Mutational analysis of a nanobody against a bacterial sigma factor

The target was a bacterial Sigma-70 family RNA polymerase sigma factor, or possibly one domain of it: MSADVTANPPAREDTPESTDAVVDRVVVQQTLDQLGPPQDEILRMAYTEDLPLKTIAERLDMPLGTVKSHIHRGLARMRKSLEVHND

The starting binder was a nanobody of 124 residues: QVQLQESGGGLVQAGGSLRLSCAASGRVSILRAMGWFRQAPGKEREFVAAVRLSDGRTYYADSVKGRFTISRDNAKNTVFLQMNSLKPEDTAVYYCAGFLTNIGLSNGEYAAYWGKGTQVTVSS

A model of the two together, with the target as the first chain:
């Protein structure tokens, strides 16, 4: 019910994962490992934890612009790596 | 490997409506958001709308707010752009975008996947 705006329902965490979703999660984790510091940590915060940009910058004590730059470059690397792992 | 395919473009008179669809296939579970950008001839690609796939939160460019609505189906593999009260300045190729994070949804440089685009032409 979309009118239930007062509830913060859990993100689909309670839904059983499909076999495809389990495989995708493993592939993404491998891709994040390959990024190396500091992009691996930054992209884990952005992708896995779904943290907002300001929170990431604050936790890493890193300028906002620097975090943005790492995310931009890290996303390009992730996409390229994910295309290779689709074999 | 995520593929995005737009449909629903066409020719419409000013004041009319169109509904665009974007179907995602492949590793769709890796996406965190989907959205729409557009590019008119001689202009840079600009943000139109985006939706977070986890909770359905929506984002709109000021130029389309109140006229366009982004939504998704229950399977979350397809997003729609309902375009009402169309104007000649809405004429553009509309591109579907897929995002790996919810960061920078109004900035196409943060999109990981793009569709081929669908033409929308609004005649005066």
């Amino acid at each position: 019910m979309s009118a239930d705006v007062t509830a913060n329902p859990p993100a689909r965490e309670d839904t059983p994962e499909s076999t495809d979703a389990v495989v995708d999660r493993v592939v993404v984790q491998q891709t994040l490992d390959q990024l190396g510091p500091p992009q691996d940590e930054i992209l884990r915060m952005a992708y896995t934890e779904d943290l907002p940009l300001k929170t990431i910058a604050e936790r890493l004590d890193m300028p906002l612009g620097t975090v943005k730059s790492h995310i931009h470059r890290g996303l390009a690397r992730m996409r390229k790596s994910l295309e290779v792992h689709n074999d | 490997q995520v593929q995005l395919q737009e449909s629903g473009g066409g020719l419409v008179q000013a004041g009319g409506s169109l509904r665009l669809s974007c179907a995602a296939s492949g590793r769709v579970s890796i996406l965190r958001a989907m959205g729409w950008f557009r590019q008119a001839p001689g202009k840079e690609r600009e943000f139109v709308a985006a939706v977070r796939l986890s909770d359905g939160r929506t984002y709109y460019a000021d130029s389309v707010k109140g006229r366009f609505t982004i939504s998704r189906d229950n399977a979350k593999n397809t997003v729609f752009l309902q375009m009402n009260s169309l104007k000649p300045e809405d004429t553009a190729v509309y591109y579907c975008a897929g995002f790996l994070t919810n960061i920078g949804l109004s900035n196409g440089e943060y999109a990981a996947y793009w569709g081929k685009g669908t033409q929308v032409t609004v005649s005066s």

The site was largely helical. The binder's CDR1 loop lay against target residues Ala21, Asp24, Val27, Val28 and Tyr47, while CDR3 met Ala46, Tyr47, Asp50, Ile71, Leu75, Met78 and Arg79. Numbering is sequential along each chain and follows no antibody scheme. Every structure and binding outcome described here was computed rather than measured. All mutations were in the binder, and each variant was built on the working design, the best one up to that point.

The first variant combined L53D, S54I and L100W. In the binder's CDR2, Leu53 had no steady contact and Ser54 grazed target Arg12, while Leu100 in CDR3 packed on target Leu75 and Met78. Modelled with the target, the variant was seemingly a far weaker binder. It had no reliable pose, so new contacts could not be assigned. Tryptophan may have been too bulky, although it was not tested alone.

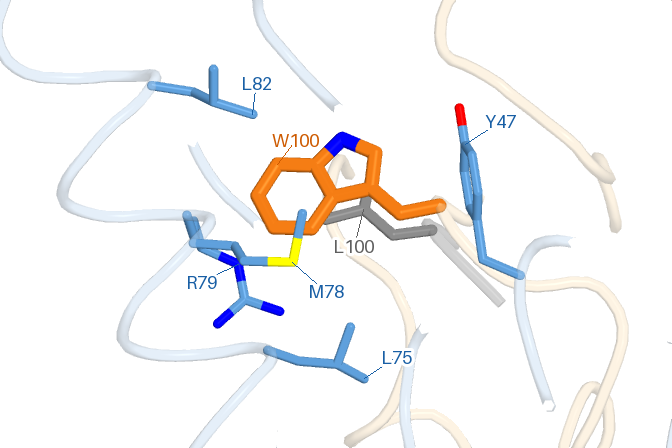
L100W near target Tyr47, Leu75, Met78 and Arg79, with the old side chain gray, the new one orange and target residues blue. Throughout, dashed lines are the polar contacts of just the one model drawn; the text follows the consensus of the predictions, so the two can differ.

L53W and L100Y placed aromatic rings at two of the same binder positions, the first free of steady contacts and the second against target Leu75 and Met78. The predictions suggested that the pair may render the binder far less potent. Again no dependable complex emerged, possibly because a rigid ring fitted less well than leucine at position 100.

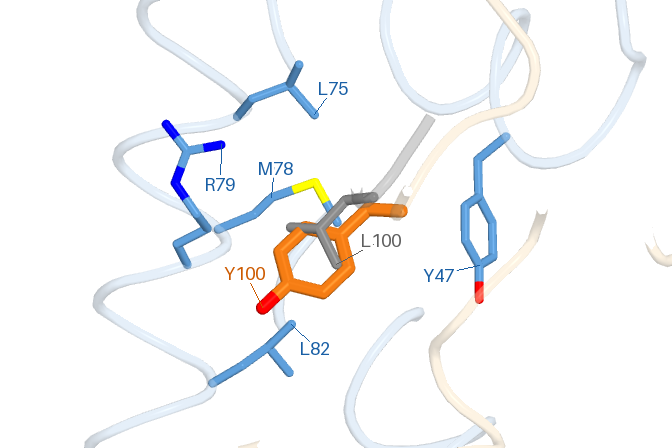
L100Y near target Tyr47, Leu75, Met78 and Arg79.

L100T and I103L altered two CDR3 residues, which had rested on target Leu75 and Met78 and on target Ala46, respectively. This variant was predicted to be a much worse binder than the working design. Its placement was uncertain. Threonine is shorter and more polar than leucine and may have covered the hydrophobic surface poorly, but I103L could also have contributed.

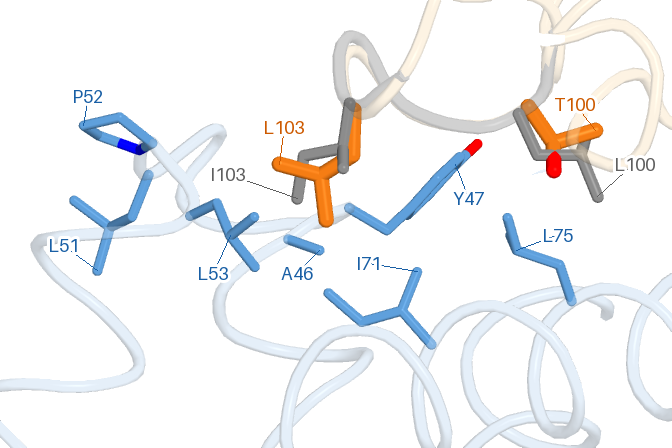
I103L and L100T laid onto the earlier design's pose, near target Ala46, Tyr47, Leu53 and Leu75.

L53D was next paired with E109I, which replaced a CDR3 glutamate that only brushed target His72. There was reason to expect binding to be neither stronger nor weaker, and the working design was kept. Binder Asp53 made no steady contact, while Ile109 packed on target His72 and formed a backbone hydrogen bond to it. The added contact brought no evident gain, and L53D now seemed an unlikely cause of the first variant's loss.

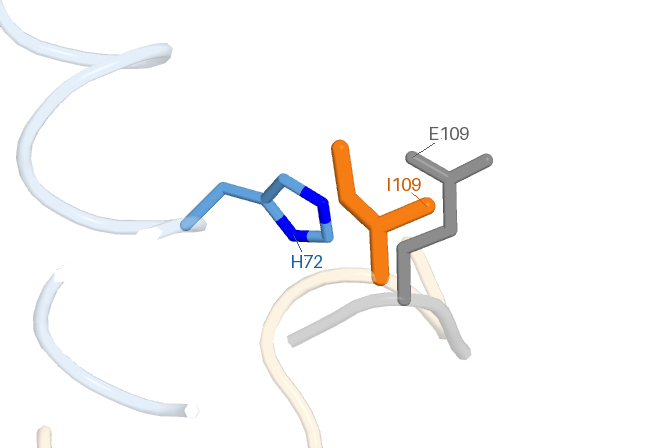
E109I beside target His72.

R27N and R32M removed two CDR1 arginines. Binder Arg27 had packed on target Asp24 and Val27, formed a salt bridge with Asp24, and hydrogen-bonded to Asn86 and the His85 backbone. Binder Arg32 had packed on target Tyr47 and bonded to its backbone. With the working design as the baseline, predicted affinity fell sharply. No credible pose remained, plausibly because neither neutral replacement could reproduce an arginine's charge and reach.

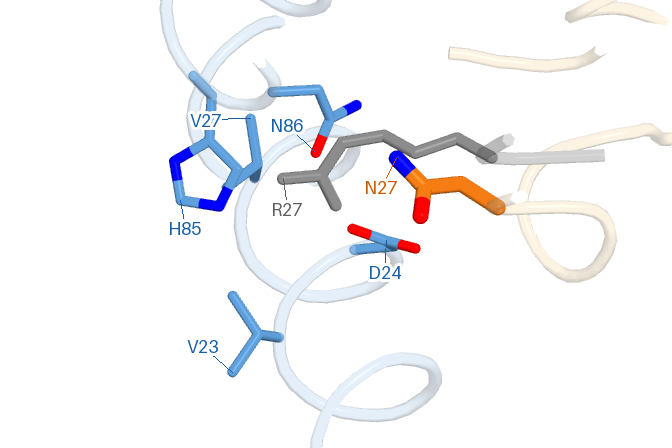
R27N near target Asp24, Val27, His85 and Asn86.

R27S, S29G and Y110R followed. Besides the Arg27 salt bridge, these involved binder Ser29, which touched target Ala21 and hydrogen-bonded to Asp24, and binder Tyr110, which packed on target Ile71 and Leu75. The modelled variant appeared to be a far weaker binder and could not be positioned with confidence. Stripping two polar partners from target Asp24 and putting a charge against hydrophobic residues could each have been costly.

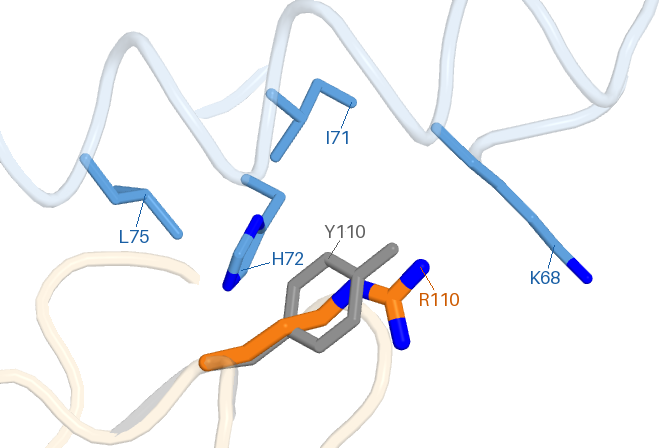
Y110R laid onto the earlier design's pose, near target Lys68, Ile71, His72 and Leu75.

S29N and E109K changed the serine beside target Ala21 and Asp24 and the glutamate at the edge of target His72. According to the models, they may make the binder more potent, and this variant became the working design. Binder Asn29 packed on Ala21 and Asp24 and bonded to Asp24 through both side chain and backbone. Binder Lys109 packed on His72, while Arg27 lost its bond to the target His85 backbone. Fuller engagement of Asp24 was a plausible reason, though the two mutations were not separated.

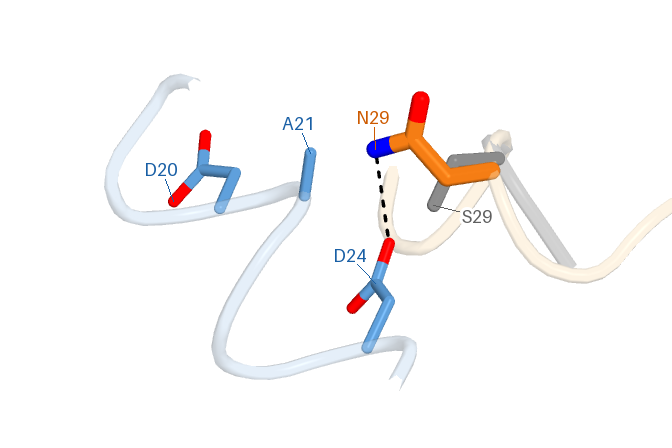
S29N near target Asp20, Ala21 and Asp24.

R27Y and Y113L replaced the arginine paired with target Asp24 and a CDR3 tyrosine lying on target Arg79. The variant was computed to be a far worse binder than the working design, and it yielded no trustworthy pose. Tyrosine can donate a hydrogen bond but cannot form a salt bridge, so the missing charge at binder position 27 was a likely factor.

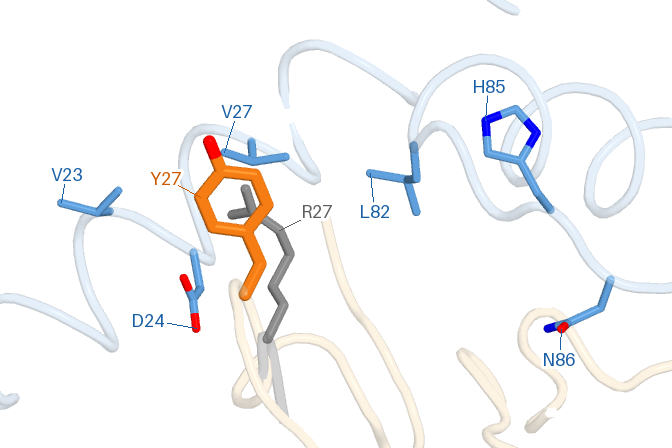
R27Y near target Asp24, Val27, His85 and Asn86.

T101V was tested alone, at a CDR3 threonine that packed on target Ala46 and Tyr47. There was reason to expect stronger binding, and the mutation was carried forward. Binder Val101 kept both contacts and added target Leu75, although binder Ile103 no longer packed on Ala46. Valine resembles threonine with a methyl in place of the hydroxyl, so the gain probably reflected a better match to nonpolar surroundings.

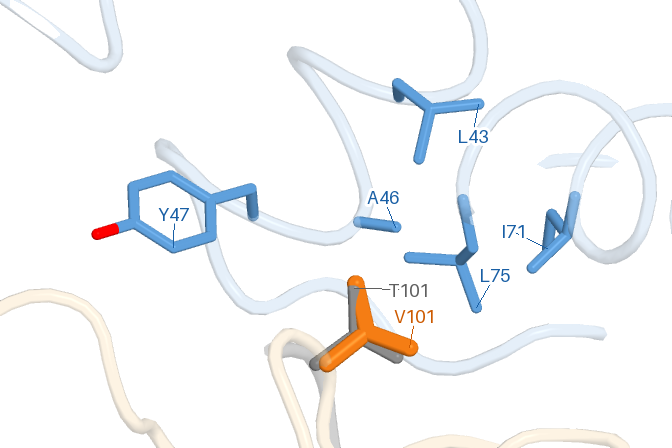
T101V among target Leu43, Ala46, Tyr47, Ile71 and Leu75.

K109A and A112T concerned the lysine on target His72 and a CDR3 alanine that by now only skimmed target Arg79. Against the working design, they raised predicted affinity, and both were retained. Binder Ala109 hardly met His72, whereas Thr112 packed on target Arg79 and made a backbone hydrogen bond to it. The firmer contact with Arg79, or the removal of a positive charge near it, may have helped.

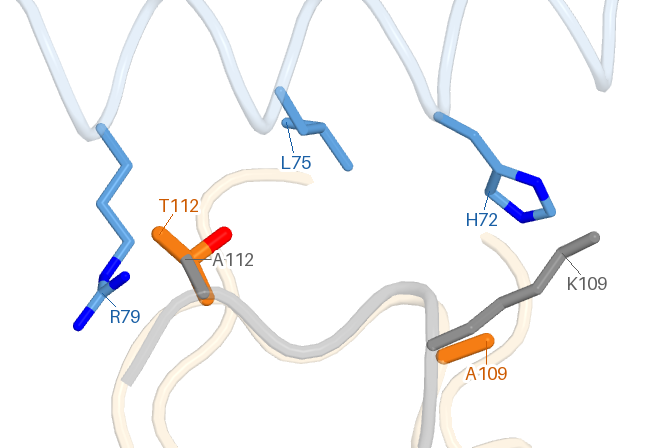
A112T and K109A near target His72, Leu75 and Arg79.

S54R, V101I and Y113V were introduced together. Binder Ser54 had no steady partner, Val101 sat on target Ala46, Tyr47 and Leu75, and Tyr113 only glanced off target Arg79 and Leu82. In the modelled complex the variant was seemingly a stronger binder, and it became the working design. Ile101 kept the same partners, while Arg54 and Val113 had no steady ones. Elsewhere, binder Arg52 gained a salt bridge to target Asp50, Leu100 reached target Leu82, and the Ala111 backbone bonded to target Arg79. Isoleucine may have filled the site more completely, but no single mutation could be credited.

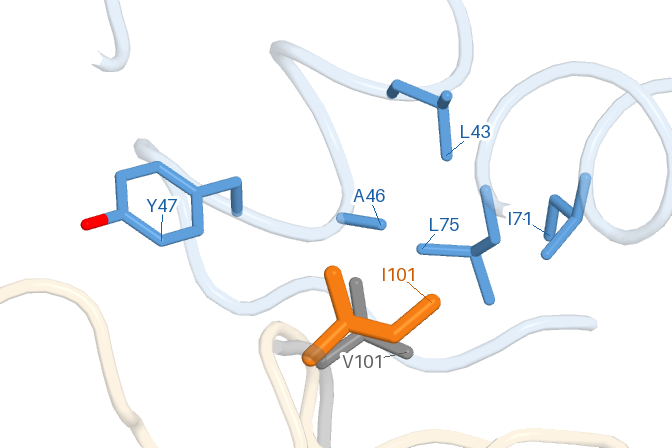
V101I among target Leu43, Ala46, Tyr47, Ile71 and Leu75.

N29G and L100I altered the asparagine on target Ala21 and Asp24 and the leucine that now spanned target Tyr47, Leu75, Met78 and Leu82. The models indicated that this may leave the binder far less potent. Binder Gly29 kept only the backbone bond to Asp24, Ile100 touched only Leu75 and Met78, and Ile30 lost its backbone bond to target Tyr47. Glycine has no side chain and isoleucine branches closer to the backbone than leucine, which probably explained the thinner interface.

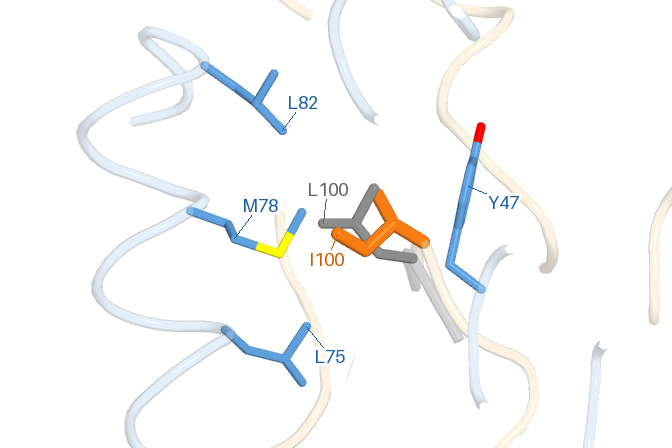
L100I near target Tyr47, Leu75, Met78 and Leu82.

I30R, I103H and T112E came next. Binder Ile30 had packed on target Asp24 and Val28 and bonded through its backbone to Tyr47, Ile103 had rested on target Leu53, and Thr112 on target Arg79. The variant was predicted to bind much worse than the working design. With no secure pose to inspect, one could only suspect that charged or polar groups disrupted the packing.

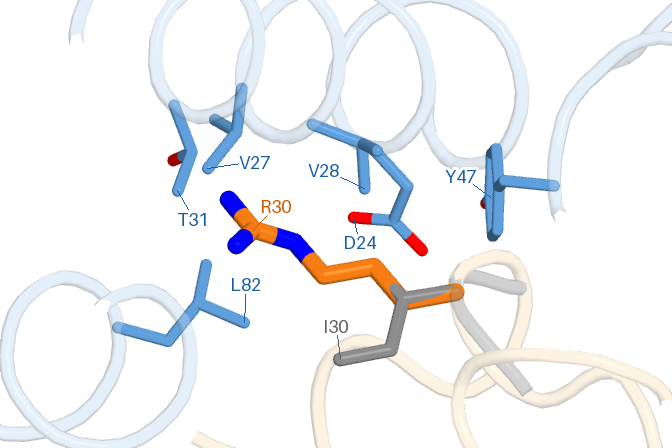
I30R laid onto the earlier design's pose, near target Asp24, Val27, Val28 and Tyr47.

N29P, L100Y and I103W changed the binder residues lying, respectively, on target Asp24, on the patch around Leu75, and on target Leu53. There was reason to expect far weaker binding. Binder Pro29, unable to donate hydrogen bonds, only grazed Asp24 and Tyr47. Tyr100 kept leucine's partners and added target Arg79, but the Ala111 backbone bond to Arg79 disappeared. Trp103 packed along target Asp50 to Leu53, hydrogen-bonding to Asp50 and the Leu51 backbone. These additions apparently did not offset the lost bonds.

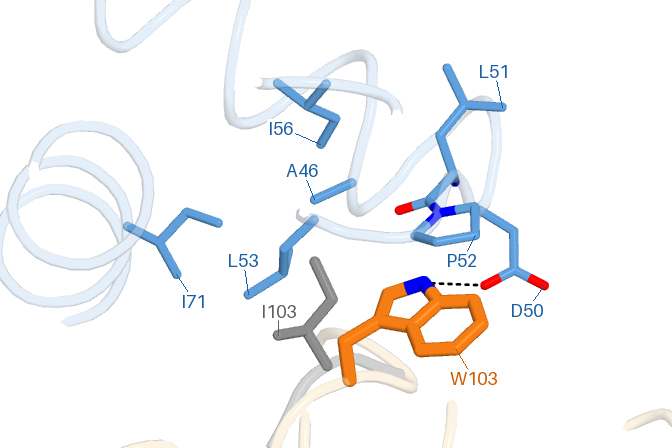
I103W near target Asp50, Leu51, Pro52 and Leu53.

N29M and I30Q replaced the neighbouring CDR1 residues that covered target Ala21, Asp24 and Val28. Relative to the working design, they lowered predicted affinity. Both new residues preserved the packing and backbone bonds, but binder Met29 lacked a side-chain hydrogen bond to Asp24, and binder Arg27 left target Val27. The missing bond, or a polar glutamine beside target Val28, may have been responsible.

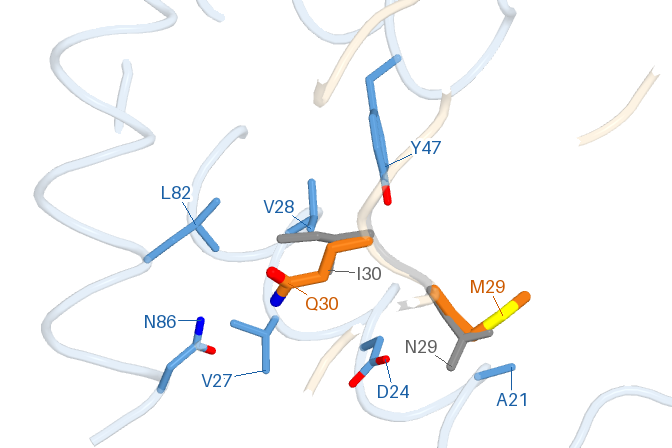
I30Q and N29M near target Ala21, Asp24, Val28 and Tyr47.

A111L enlarged a single CDR3 residue whose backbone bonded to target Arg79. Once modelled, this variant seemed a far weaker binder, with no convincing pose. Since nothing else had changed, the position probably lacked room for leucine, or needed a small residue to preserve the loop's shape.

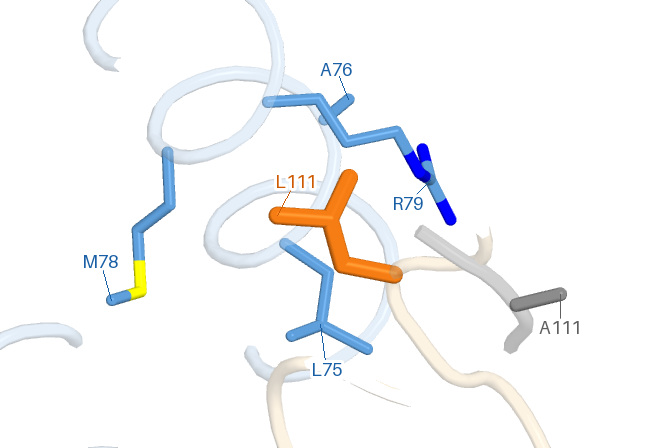
A111L laid onto the earlier design's pose, near target Leu75, Ala76, Met78 and Arg79.

R27K, R32I and A111N altered the binder residues bonded to target Asp24, Tyr47 and Arg79, respectively. The computed result was that they may render the binder much less potent. The pose was unresolved. Lysine preserved the charge at position 27, but its shorter reach, the loss of Arg32's hydrogen bond or crowding at position 111 could each have mattered.

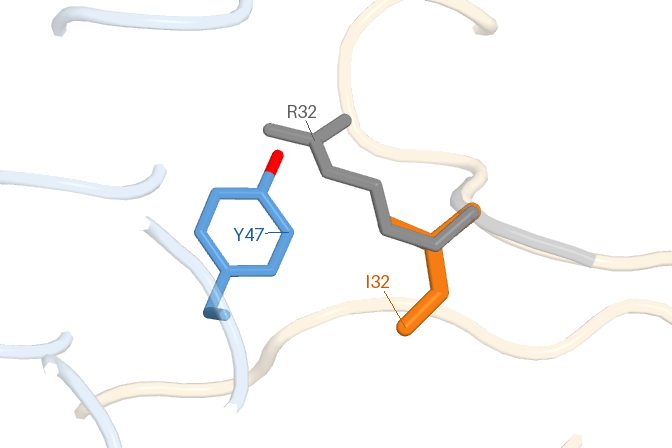
R32I laid onto the earlier design's pose, beside target Tyr47.

R27M, A109W and T112E replaced the arginine on target Asp24 and Val27, the alanine loosely adjoining target His72 and Arg79, and the threonine on Arg79. The variant was expected to be a far worse binder than the working design. Binder Met27 kept the packing without the salt bridge, Trp109 found no steady partner, and Glu112 lay on target Leu75 instead of pairing with Arg79. The binder's Arg32–Tyr47, Arg52–Asp50 and Leu100–Leu82 contacts with the target also vanished, suggesting a general loosening.

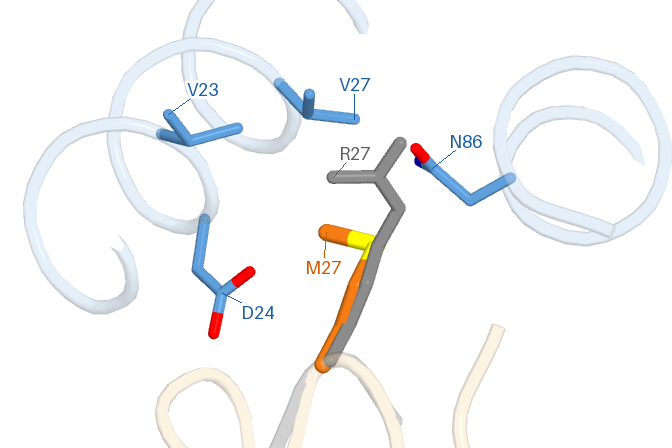
R27M near target Val23, Asp24, Val27 and Asn86.

I101F and I103F exchanged the isoleucines that packed on target Ala46, Tyr47 and Leu75 and on target Leu53. Taking the working design as the baseline, predicted affinity dropped steeply. Binder Phe101 added target Leu43, and Phe103 added target Ala46 and Ile71, but the pose shifted. Binder Arg54 met target Glu13, while Leu100 lost target Leu75. The two rings may have been too large to fit without displacing the binder.

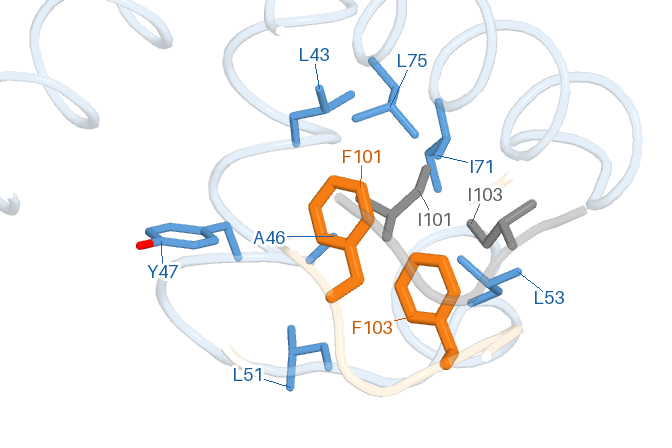
I101F and I103F near target Leu43, Ala46, Tyr47, Leu53, Ile71 and Leu75.

The best design overall carried S29N, S54R, T101I, E109A, A112T and Y113V. It had a confidently modelled interface and was predicted to bind far better than the starting nanobody.

Its sequence was: QVQLQESGGGLVQAGGSLRLSCAASGRVNILRAMGWFRQAPGKEREFVAAVRLRDGRTYYADSVKGRFTISRDNAKNTVFLQMNSLKPEDTAVYYCAGFLINIGLSNGAYATVWGKGTQVTVSS

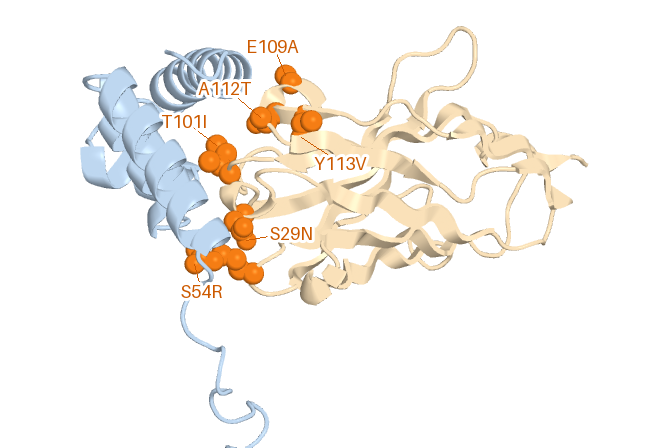
The whole final complex, with the target pale blue, the binder pale orange and side chains that differ from the start as orange spheres.

Taken together, the predictions favored a hydrophobic CDR3 centre flanked by polar anchors. The target surface formed by Ala46, Tyr47, Ile71, Leu75, Met78 and Leu82 was best served by leucine at binder position 100 and a branched aliphatic residue at 101, with Tyr110 alongside and Ile103 on target Leu53. In CDR1, the models favored Arg27 and Asn29 against target Asp24, Ile30 on Val28, and Arg32 on Tyr47. Binder Arg52 and Asn102 engaged target Asp50, while a small Ala111 and Thr112 suited Arg79. Binder positions 53, 54, 109 and 113 made little direct contact and appeared more permissive.

The predictions disfavored replacing Arg27 or Leu100, removing side-chain hydrogen bonding at position 29, enlarging Ala111, placing glutamate at 112, and introducing aromatic rings at 100, 101 or 103. Only the warning about Ala111 rested on an isolated mutation, so the others remained inferences from combined changes. Throughout, a close fit with intact polar anchors appeared to matter more than additional contacts.